# Side-chain replacements in a minibinder for a bacterial PIN domain protein

The target is a bacterial PIN domain-containing protein.

Target sequence: MKFYAVIDTNVIVSALLKWNSVPGVVLQAVFNGFVVPVYNDEILNEYRNVLNRPKFGFSSELISETISQIESLGVMENALETVAEAMPDPKDIVFYSIALSHGKTAETHLVTGNVKHFPANPIVVTPRQMLDILCM

Starting binder sequence: RPMTVAELFEARRAFFRRVLRRAFSSPKTTQAGIDHLRRSVEGDPELERLYERILAEYRRAQAQ

Modelled complex:
Amino acid sequence: MKFYAVIDTNVIVSALLKWNSVPGVVLQAVFNGFVVPVYNDEILNEYRNVLNRPKFGFSSELISETISQIESLGVMENALETVAEAMPDPKDIVFYSIALSHGKTAETHLVTGNVKHFPANPIVVTPRQMLDILCM
Amino acid sequence: RPMTVAELFEARRAFFRRVLRRAFSSPKTTQAGIDHLRRSVEGDPELERLYERILAEYRRAQAQ
């Protein structure tokens, strides 16, 4: 069974910093096909912008392979679902909207380390919660 | 079905094999980039062995 997920950028950052971590297992589940990443162009651009920040020290080859795997193994969702709830960070709106939109066709989660930034909705899960779902 | 440890390992290994081969063969790769890749595998003996094997393959290919 495949699970669809919009993956918050910070989950990817945490995974690349430490592969033997819960976020690391989530990203590895993407690589082995258990999690299908869902994205649009704005989300992919956010990944590029954040992963390239010098403070992380990621090699360009690691960044490009990570994004290439997400693109090739995932699905593009271009329709933005209307979001009535206020969210302080505009980028969070896009992540949540894409997860809601793809949720119309398949069970889709939004995986984030900071669920409090999002509306109270069961599709918004921590990496730990996503891992629990994958192991059921 | 539950995800297995073997499936995680194989996907992770495949990912790093591609990254390492690109990095070692690219004229754009800096020593800082190589050092970061080495740090990325630290603490994971399976990935450390993979890193060393790919590096050895690259060195042999360069010696030809």

Every structure and outcome here is computed rather than measured, so each effect on binding is at best an informed guess.

## F9I/S26N

Does the F9I/S26N variant gain or lose affinity compared with the starting design?

It gains a great deal of predicted affinity. The starting binder has no reliable placement on the target, whereas this one docks with its loop residue N26 lying against target E61 and hydrogen bonding to it. Asparagine reaches farther than serine, which may help it meet the glutamate. I9, in the binder's first helix, makes no lasting target contact but could act through the fold, so neither replacement can take sole credit. Both are carried forward.

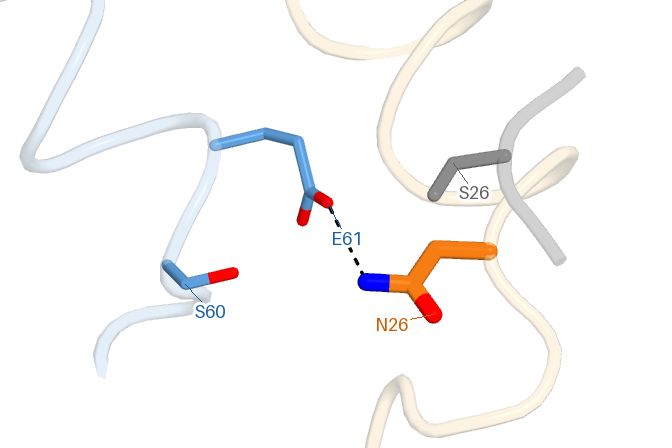
S26N beside target S60 and E61, with the old side chain gray, the new one orange and target residues blue. Dashes in these pictures mark polar contacts in a single prediction; the text follows the consensus of the predictions, so the two can differ.

## G33S/L37E

What consequence does G33S/L37E have for binding?

Predicted binding becomes much weaker, and the pair is dropped. Both positions lie in the binder's second helix, where G33 grazes target G57 and S59, and L37 grazes S59. After the change, no dependable complex emerges. Serine may crowd a close approach to the target loop, or glutamate may put charge where a nonpolar group is needed.

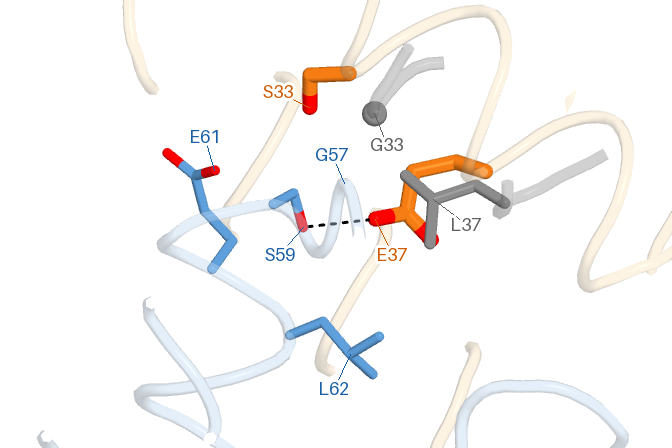
G33S and L37E with target G57, S59, E61 and L62.

## E7G

Is binding tighter, looser or the same with E7G?

Tighter, according to the prediction. In the binder's first helix, E7 rests against target F34, while G7 instead makes a backbone hydrogen bond to target N32. Its neighbours rearrange: binder L8 picks up target A29 and N32, binder M3 leaves those two for target L134, and binder R1 leaves target F34. Removing the glutamate may let this end of the helix settle more comfortably. E7G joins the best design so far.

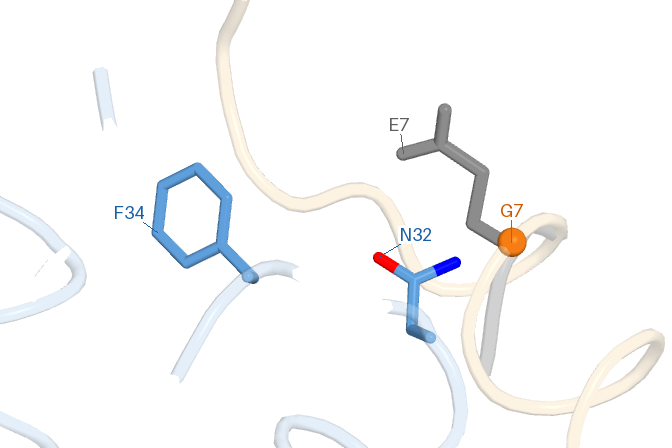
E7G with target N32 and F34.

## F16Y/S40D

Is complex formation favoured or disfavoured by F16Y/S40D?

It is predicted to be strongly disfavoured, so neither replacement stays. F16, in the binder's first helix, sits against target W19 and L62, and S40, in the second, skims target L16 and W19. The variant cannot be placed with confidence. Both replacements bring more polarity to a hydrophobic patch, and burying a charged aspartate could be especially costly, but this step does not separate them.

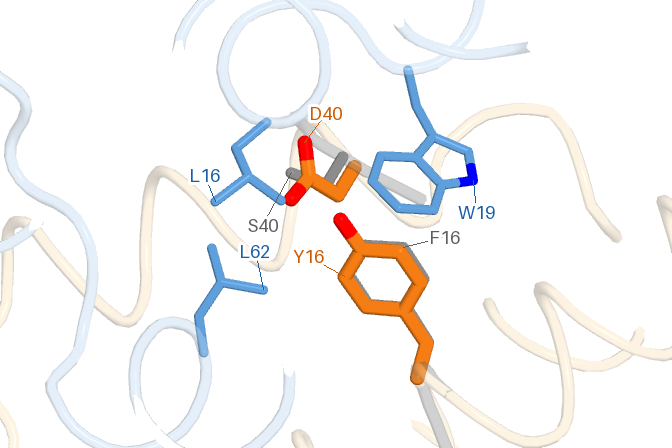
F16Y and S40D with target L16, W19 and L62.

## S40Q

How does S40Q alter the interaction between binder and target?

The modelled interaction is greatly diminished, and the serine stays. Its light contact with target L16 and W19 gives way to a complex with no settled arrangement. Here a single replacement is responsible, and a likely reading is that a long side chain ending in a polar amide suits this greasy patch poorly.

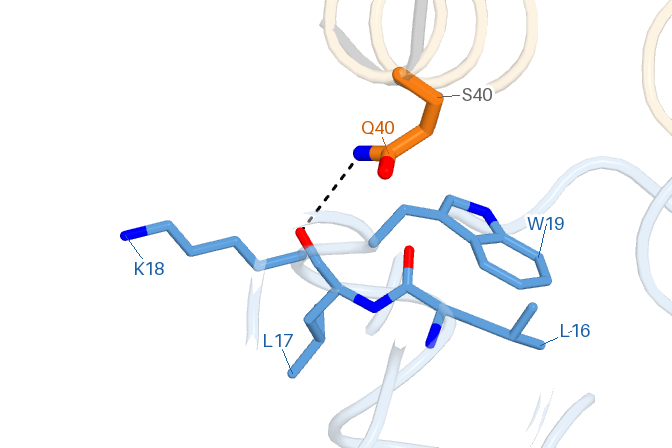
S40Q with target L16, L17, K18 and W19.

## P2V/H36T

Does P2V/H36T gain or lose affinity against the best design so far?

It loses much of its predicted affinity and is set aside. Binder loop position 2 only brushes target F34 either way. H36, in the second helix, hydrogen bonds to the backbone of target L16 and leans on target F58. T36 keeps F58 but touches target G57 and bonds to its backbone instead, while binder G33 loses its own backbone bond to G57. Binder F15 gains target Q69. Threonine may be too short to reach target L16, though P2V could share the blame.

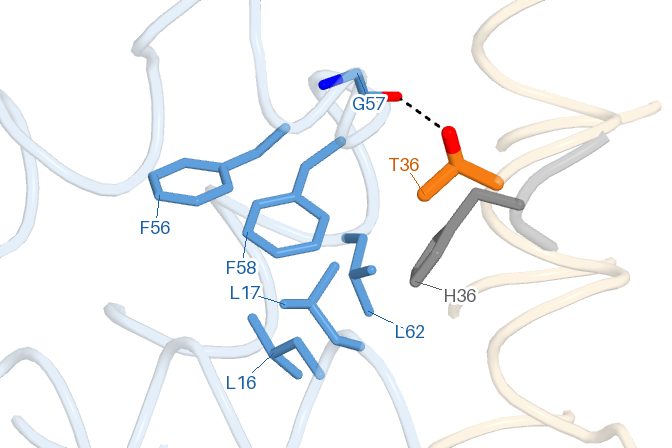
H36T with target L16, G57, F58 and their neighbours.

## T29S/T30S

What does T29S/T30S do to binding?

Binding is computed to be far weaker, so both threonines remain. In this binder loop, S29 turns a faint contact with target S59 and E61 into a hydrogen bond to E61, and position 30 has no steady partner before or after. Elsewhere, binder L37 gains target L62, but binder L8, R12 and F16 lose target N32, W19 and L62, respectively. The branched threonines may shape the loop in a way that positions the first helix.

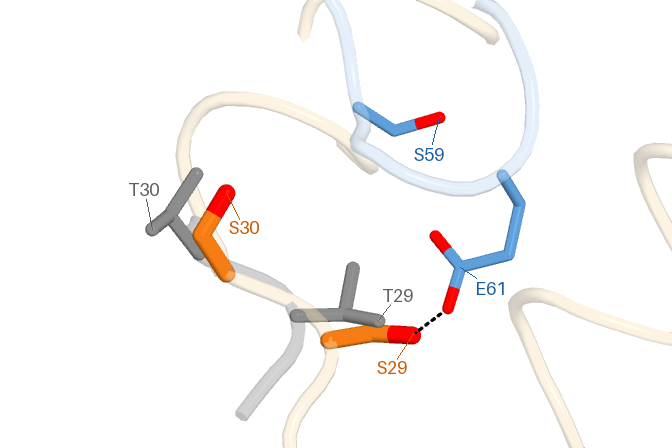
T29S and T30S with target S59 and E61.

## M3Y/S40I

What is the verdict on M3Y/S40I: tighter, looser or the same?

Much looser in the prediction, and the pair is not kept. In the binder's opening loop, Y3 retains methionine's contacts with target F34 and L134 and adds M136. Binder I40 presses on target L16 and W19, which serine only skims, and binder L37 gains target L62. However, binder L8 and F16 lose target N32 and L62, respectively, and the backbone bond from binder G33 to target G57 disappears. Added bulk at either site may improve local packing while unseating other parts of the interface.

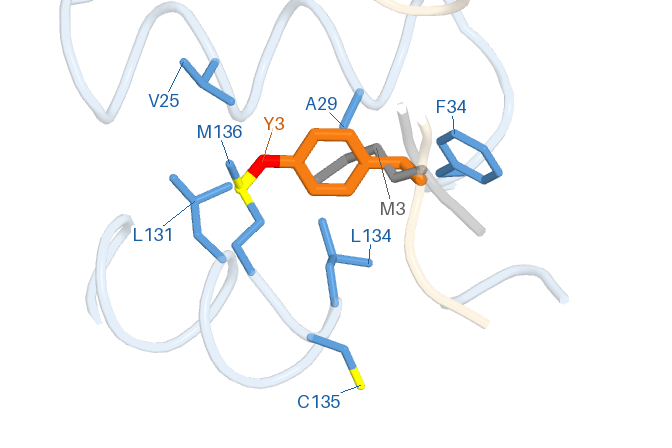
M3Y with target F34, L134, M136 and their neighbours.

## R18L/L37T

Does R18L/L37T favour or disfavour the complex?

It heavily disfavours the modelled complex and is dropped. R18, in the binder's first helix, forms a salt bridge with target E65, and binder L37 lightly touches target S59 and L62. The variant has no reliable docking. Leucine cannot supply the charge, and threonine offers less nonpolar surface and suits a helix less well, so either replacement could be at fault.

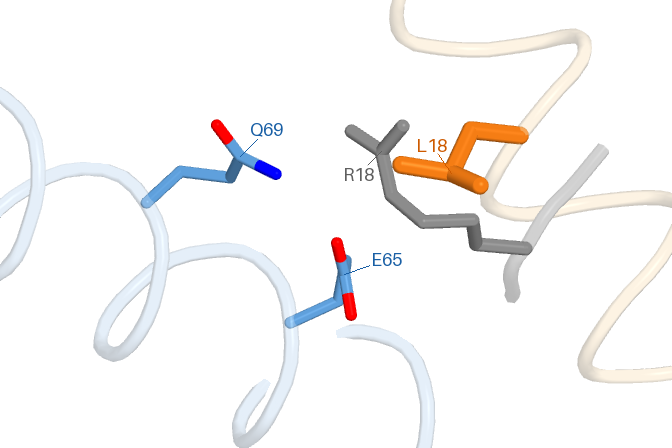
R18L with target E65 and Q69.

## V19A/N26S

How does the interaction respond to V19A/N26S?

It is predicted to be sharply diminished, and the best design so far stands. V19, in the binder's first helix, fits against target L62 and E65, while binder N26 hydrogen bonds to target E61. With both shortened, the binder's position becomes uncertain. Lost packing, a lost hydrogen bond or both could account for this.

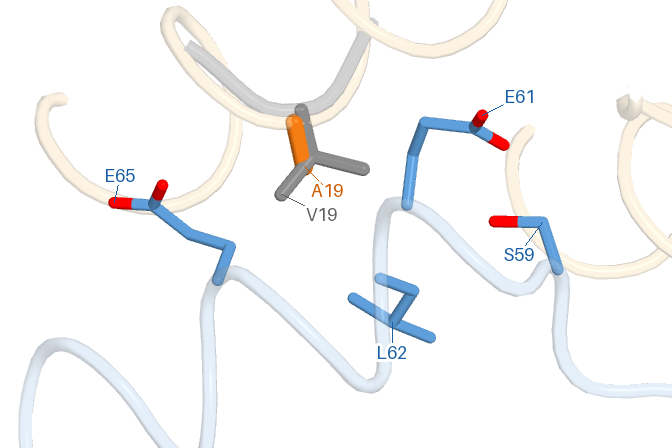
V19A with target S59, E61, L62 and E65.

## F15L/H36M

Is affinity gained or lost with F15L/H36M?

Predicted affinity falls steeply, and neither replacement is kept. F15, in the binder's first helix, nestles among target W19, F31, L62, E65 and T66, and binder H36 bonds to the backbone of target L16. No trustworthy arrangement remains afterwards. Leucine lacks the broad aromatic face and methionine cannot donate histidine's hydrogen bond, so both are plausible causes.

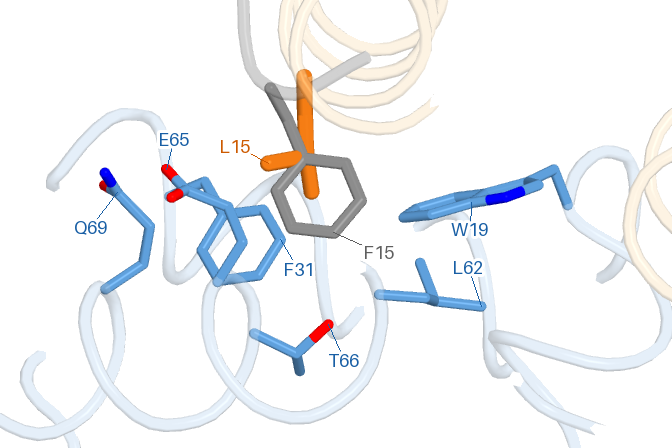
F15L with target W19, F31, L62, E65, T66 and Q69.

## R12M/F15L

What happens to binding with R12M/F15L?

It is expected to become much weaker, so the pair is discarded. R12, a helical turn from F15 on the binder, lies against target W19 and Q28, and this variant also lacks a well-defined placement. F15L appears in both this step and the previous one, which casts suspicion on leucine, but neither tests it alone.

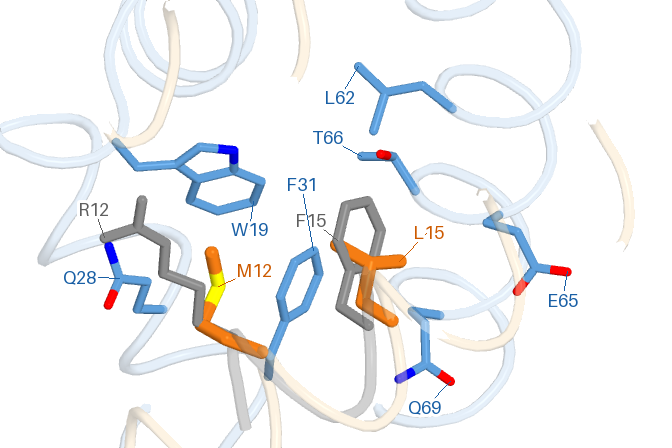
R12M and F15L with target W19, Q28, F31, L62 and their neighbours.

## R22G/I54L

Does R22G/I54L make binding tighter, looser or no different?

Tighter, as modelled, and both replacements are carried forward. R22, in the binder's first helix, touches target E61 and forms a salt bridge with target E65, whereas G22 merely grazes E61. Position 54, in the third helix, has no steady target contact in either form. Binder L8, R12 and N26 also lose packing against target N32, Q28 and E61, respectively, although N26 keeps its hydrogen bond. The contacts do not explain the improvement.

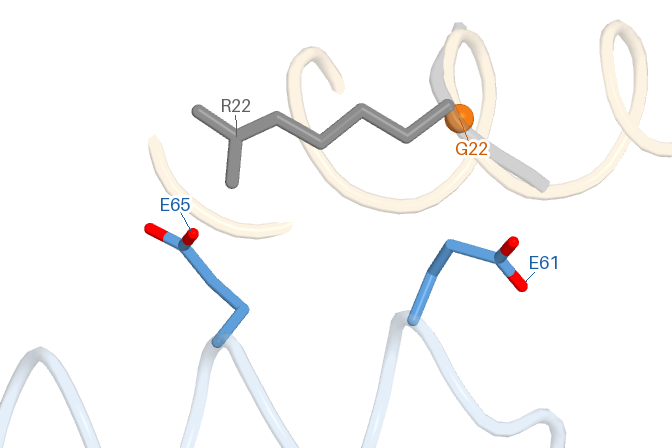
R22G with target E61 and E65.

## F15M/F16Y

Is formation of the complex helped or hindered by F15M/F16Y?

Neither: it is predicted to be about the same, and the phenylalanines stay. Binder M15 holds target W19, F31 and E65 but gives up L62 and T66. Binder Y16 keeps target W19 and L62 and adds a hydrogen bond to W19. Binder L8 gains target F34 and N32, including a backbone bond to N32, as binder A11 loses N32. Gains and losses may cancel. Tyrosine's acceptance here also hints that aspartate is the larger problem in F16Y/S40D.

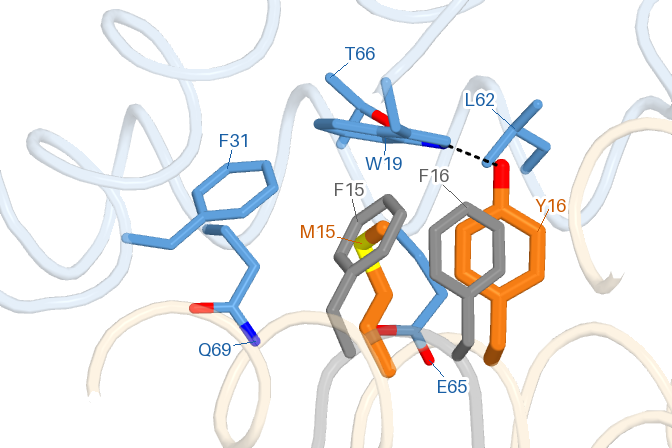
F15M and F16Y with target W19, F31, L62, E65, T66 and Q69.

## A11L/H36Q

In what way does A11L/H36Q change the interaction?

The computed interaction is greatly diminished, and the pair is left behind. L11, in the binder's first helix, touches target F31 and N32 as alanine does. Binder Q36 preserves histidine's bond to the target L16 backbone and its contact with F58. Binder M3 simply shifts from target L134 to M136. Such similar contacts leave the large loss unexplained.

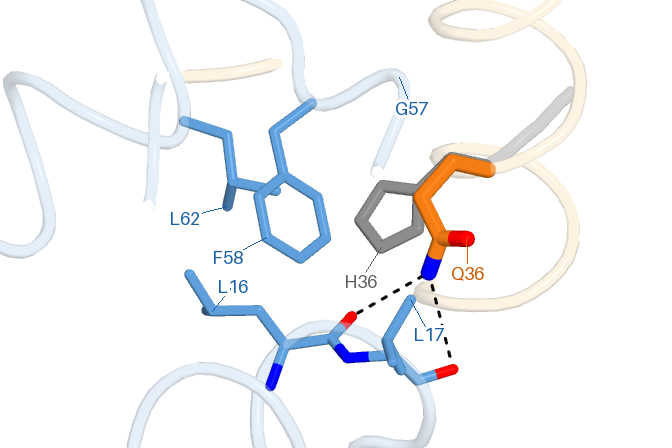
H36Q with target L16, L17, G57, F58 and L62.

## N26I/T29R

Does the N26I/T29R variant gain or lose affinity?

It is predicted to lose a great deal and is not adopted. Beforehand, binder N26 hydrogen bonds to target E61 and binder T29 brushes the same residue; afterwards, no convincing complex forms. Isoleucine's side chain cannot make that bond. Arginine might in principle pair with the glutamate, but it could also disturb the loop, and the two effects are not separated.

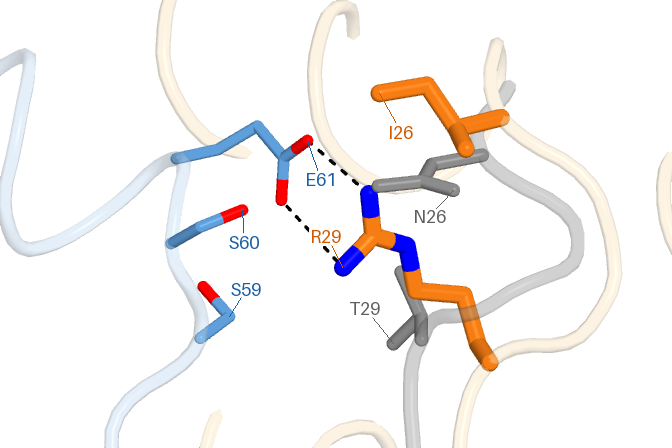
N26I and T29R with target S59, S60 and E61.

## T29I/S40M

What effect does T29I/S40M have on binding?

Essentially none is predicted, so the best design so far is unchanged. Binder I29 loses threonine's faint touch on target E61, while binder M40 settles against target L16 and W19. Binder F15 gains target Q69, but binder M3, L8 and A11 lose target L134, Q28 and F31, respectively. Methionine is about as long as glutamine, which suggests that position 40 has room for a longer side chain if it is flexible and nonpolar.

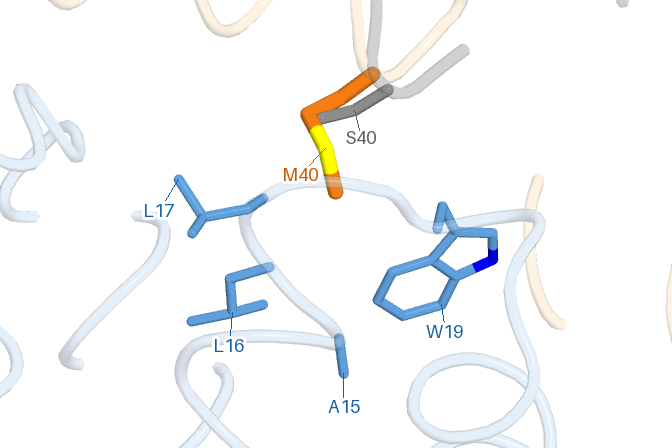
S40M with target A15, L16, L17 and W19.

## The best design overall

Which design comes out on top?

It is E7G/F9I/R22G/S26N/I54L, which has a confidently modelled interface and is predicted to bind far better than the start.

Final binder sequence: RPMTVAGLIEARRAFFRRVLRGAFSNPKTTQAGIDHLRRSVEGDPELERLYERLLAEYRRAQAQ

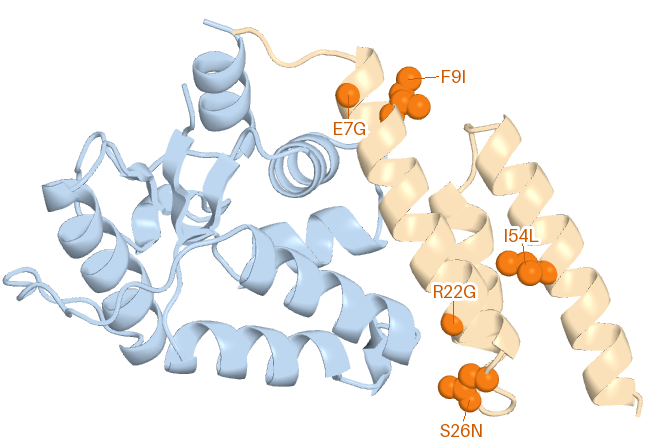
The final complex, with the target pale blue, the binder pale orange and side chains that differ from the start as orange spheres.

What does this target want from a binder?

The predictions favour a hydrophobic face on the first helix, with binder F15, F16 and V19 covering the target surface around W19, F31 and L62. Methionine at 15 together with tyrosine at 16 does about as well. Binder M3, L8 and the small A11 extend this face to target F34, L134, Q28 and N32.

Around it, the favoured polar contacts are a positive binder R18 for target E65, the amide of binder N26 for target E61, and binder H36 for the target L16 backbone and the F58 ring. Glycine is favoured at binder position 7, and at 22 when paired with L54. Position 40 does well with serine and tolerates methionine alongside T29I.

The clearest thing to avoid is glutamine at binder position 40. Evidence from paired replacements also argues against acidic residues at 37 or 40, leucine at 15, added bulk at 3 or 11, serines at both 29 and 30, and giving up R18, V19, N26 or H36. An extra local contact is not enough to improve predicted binding, since it often comes with losses elsewhere along the interface.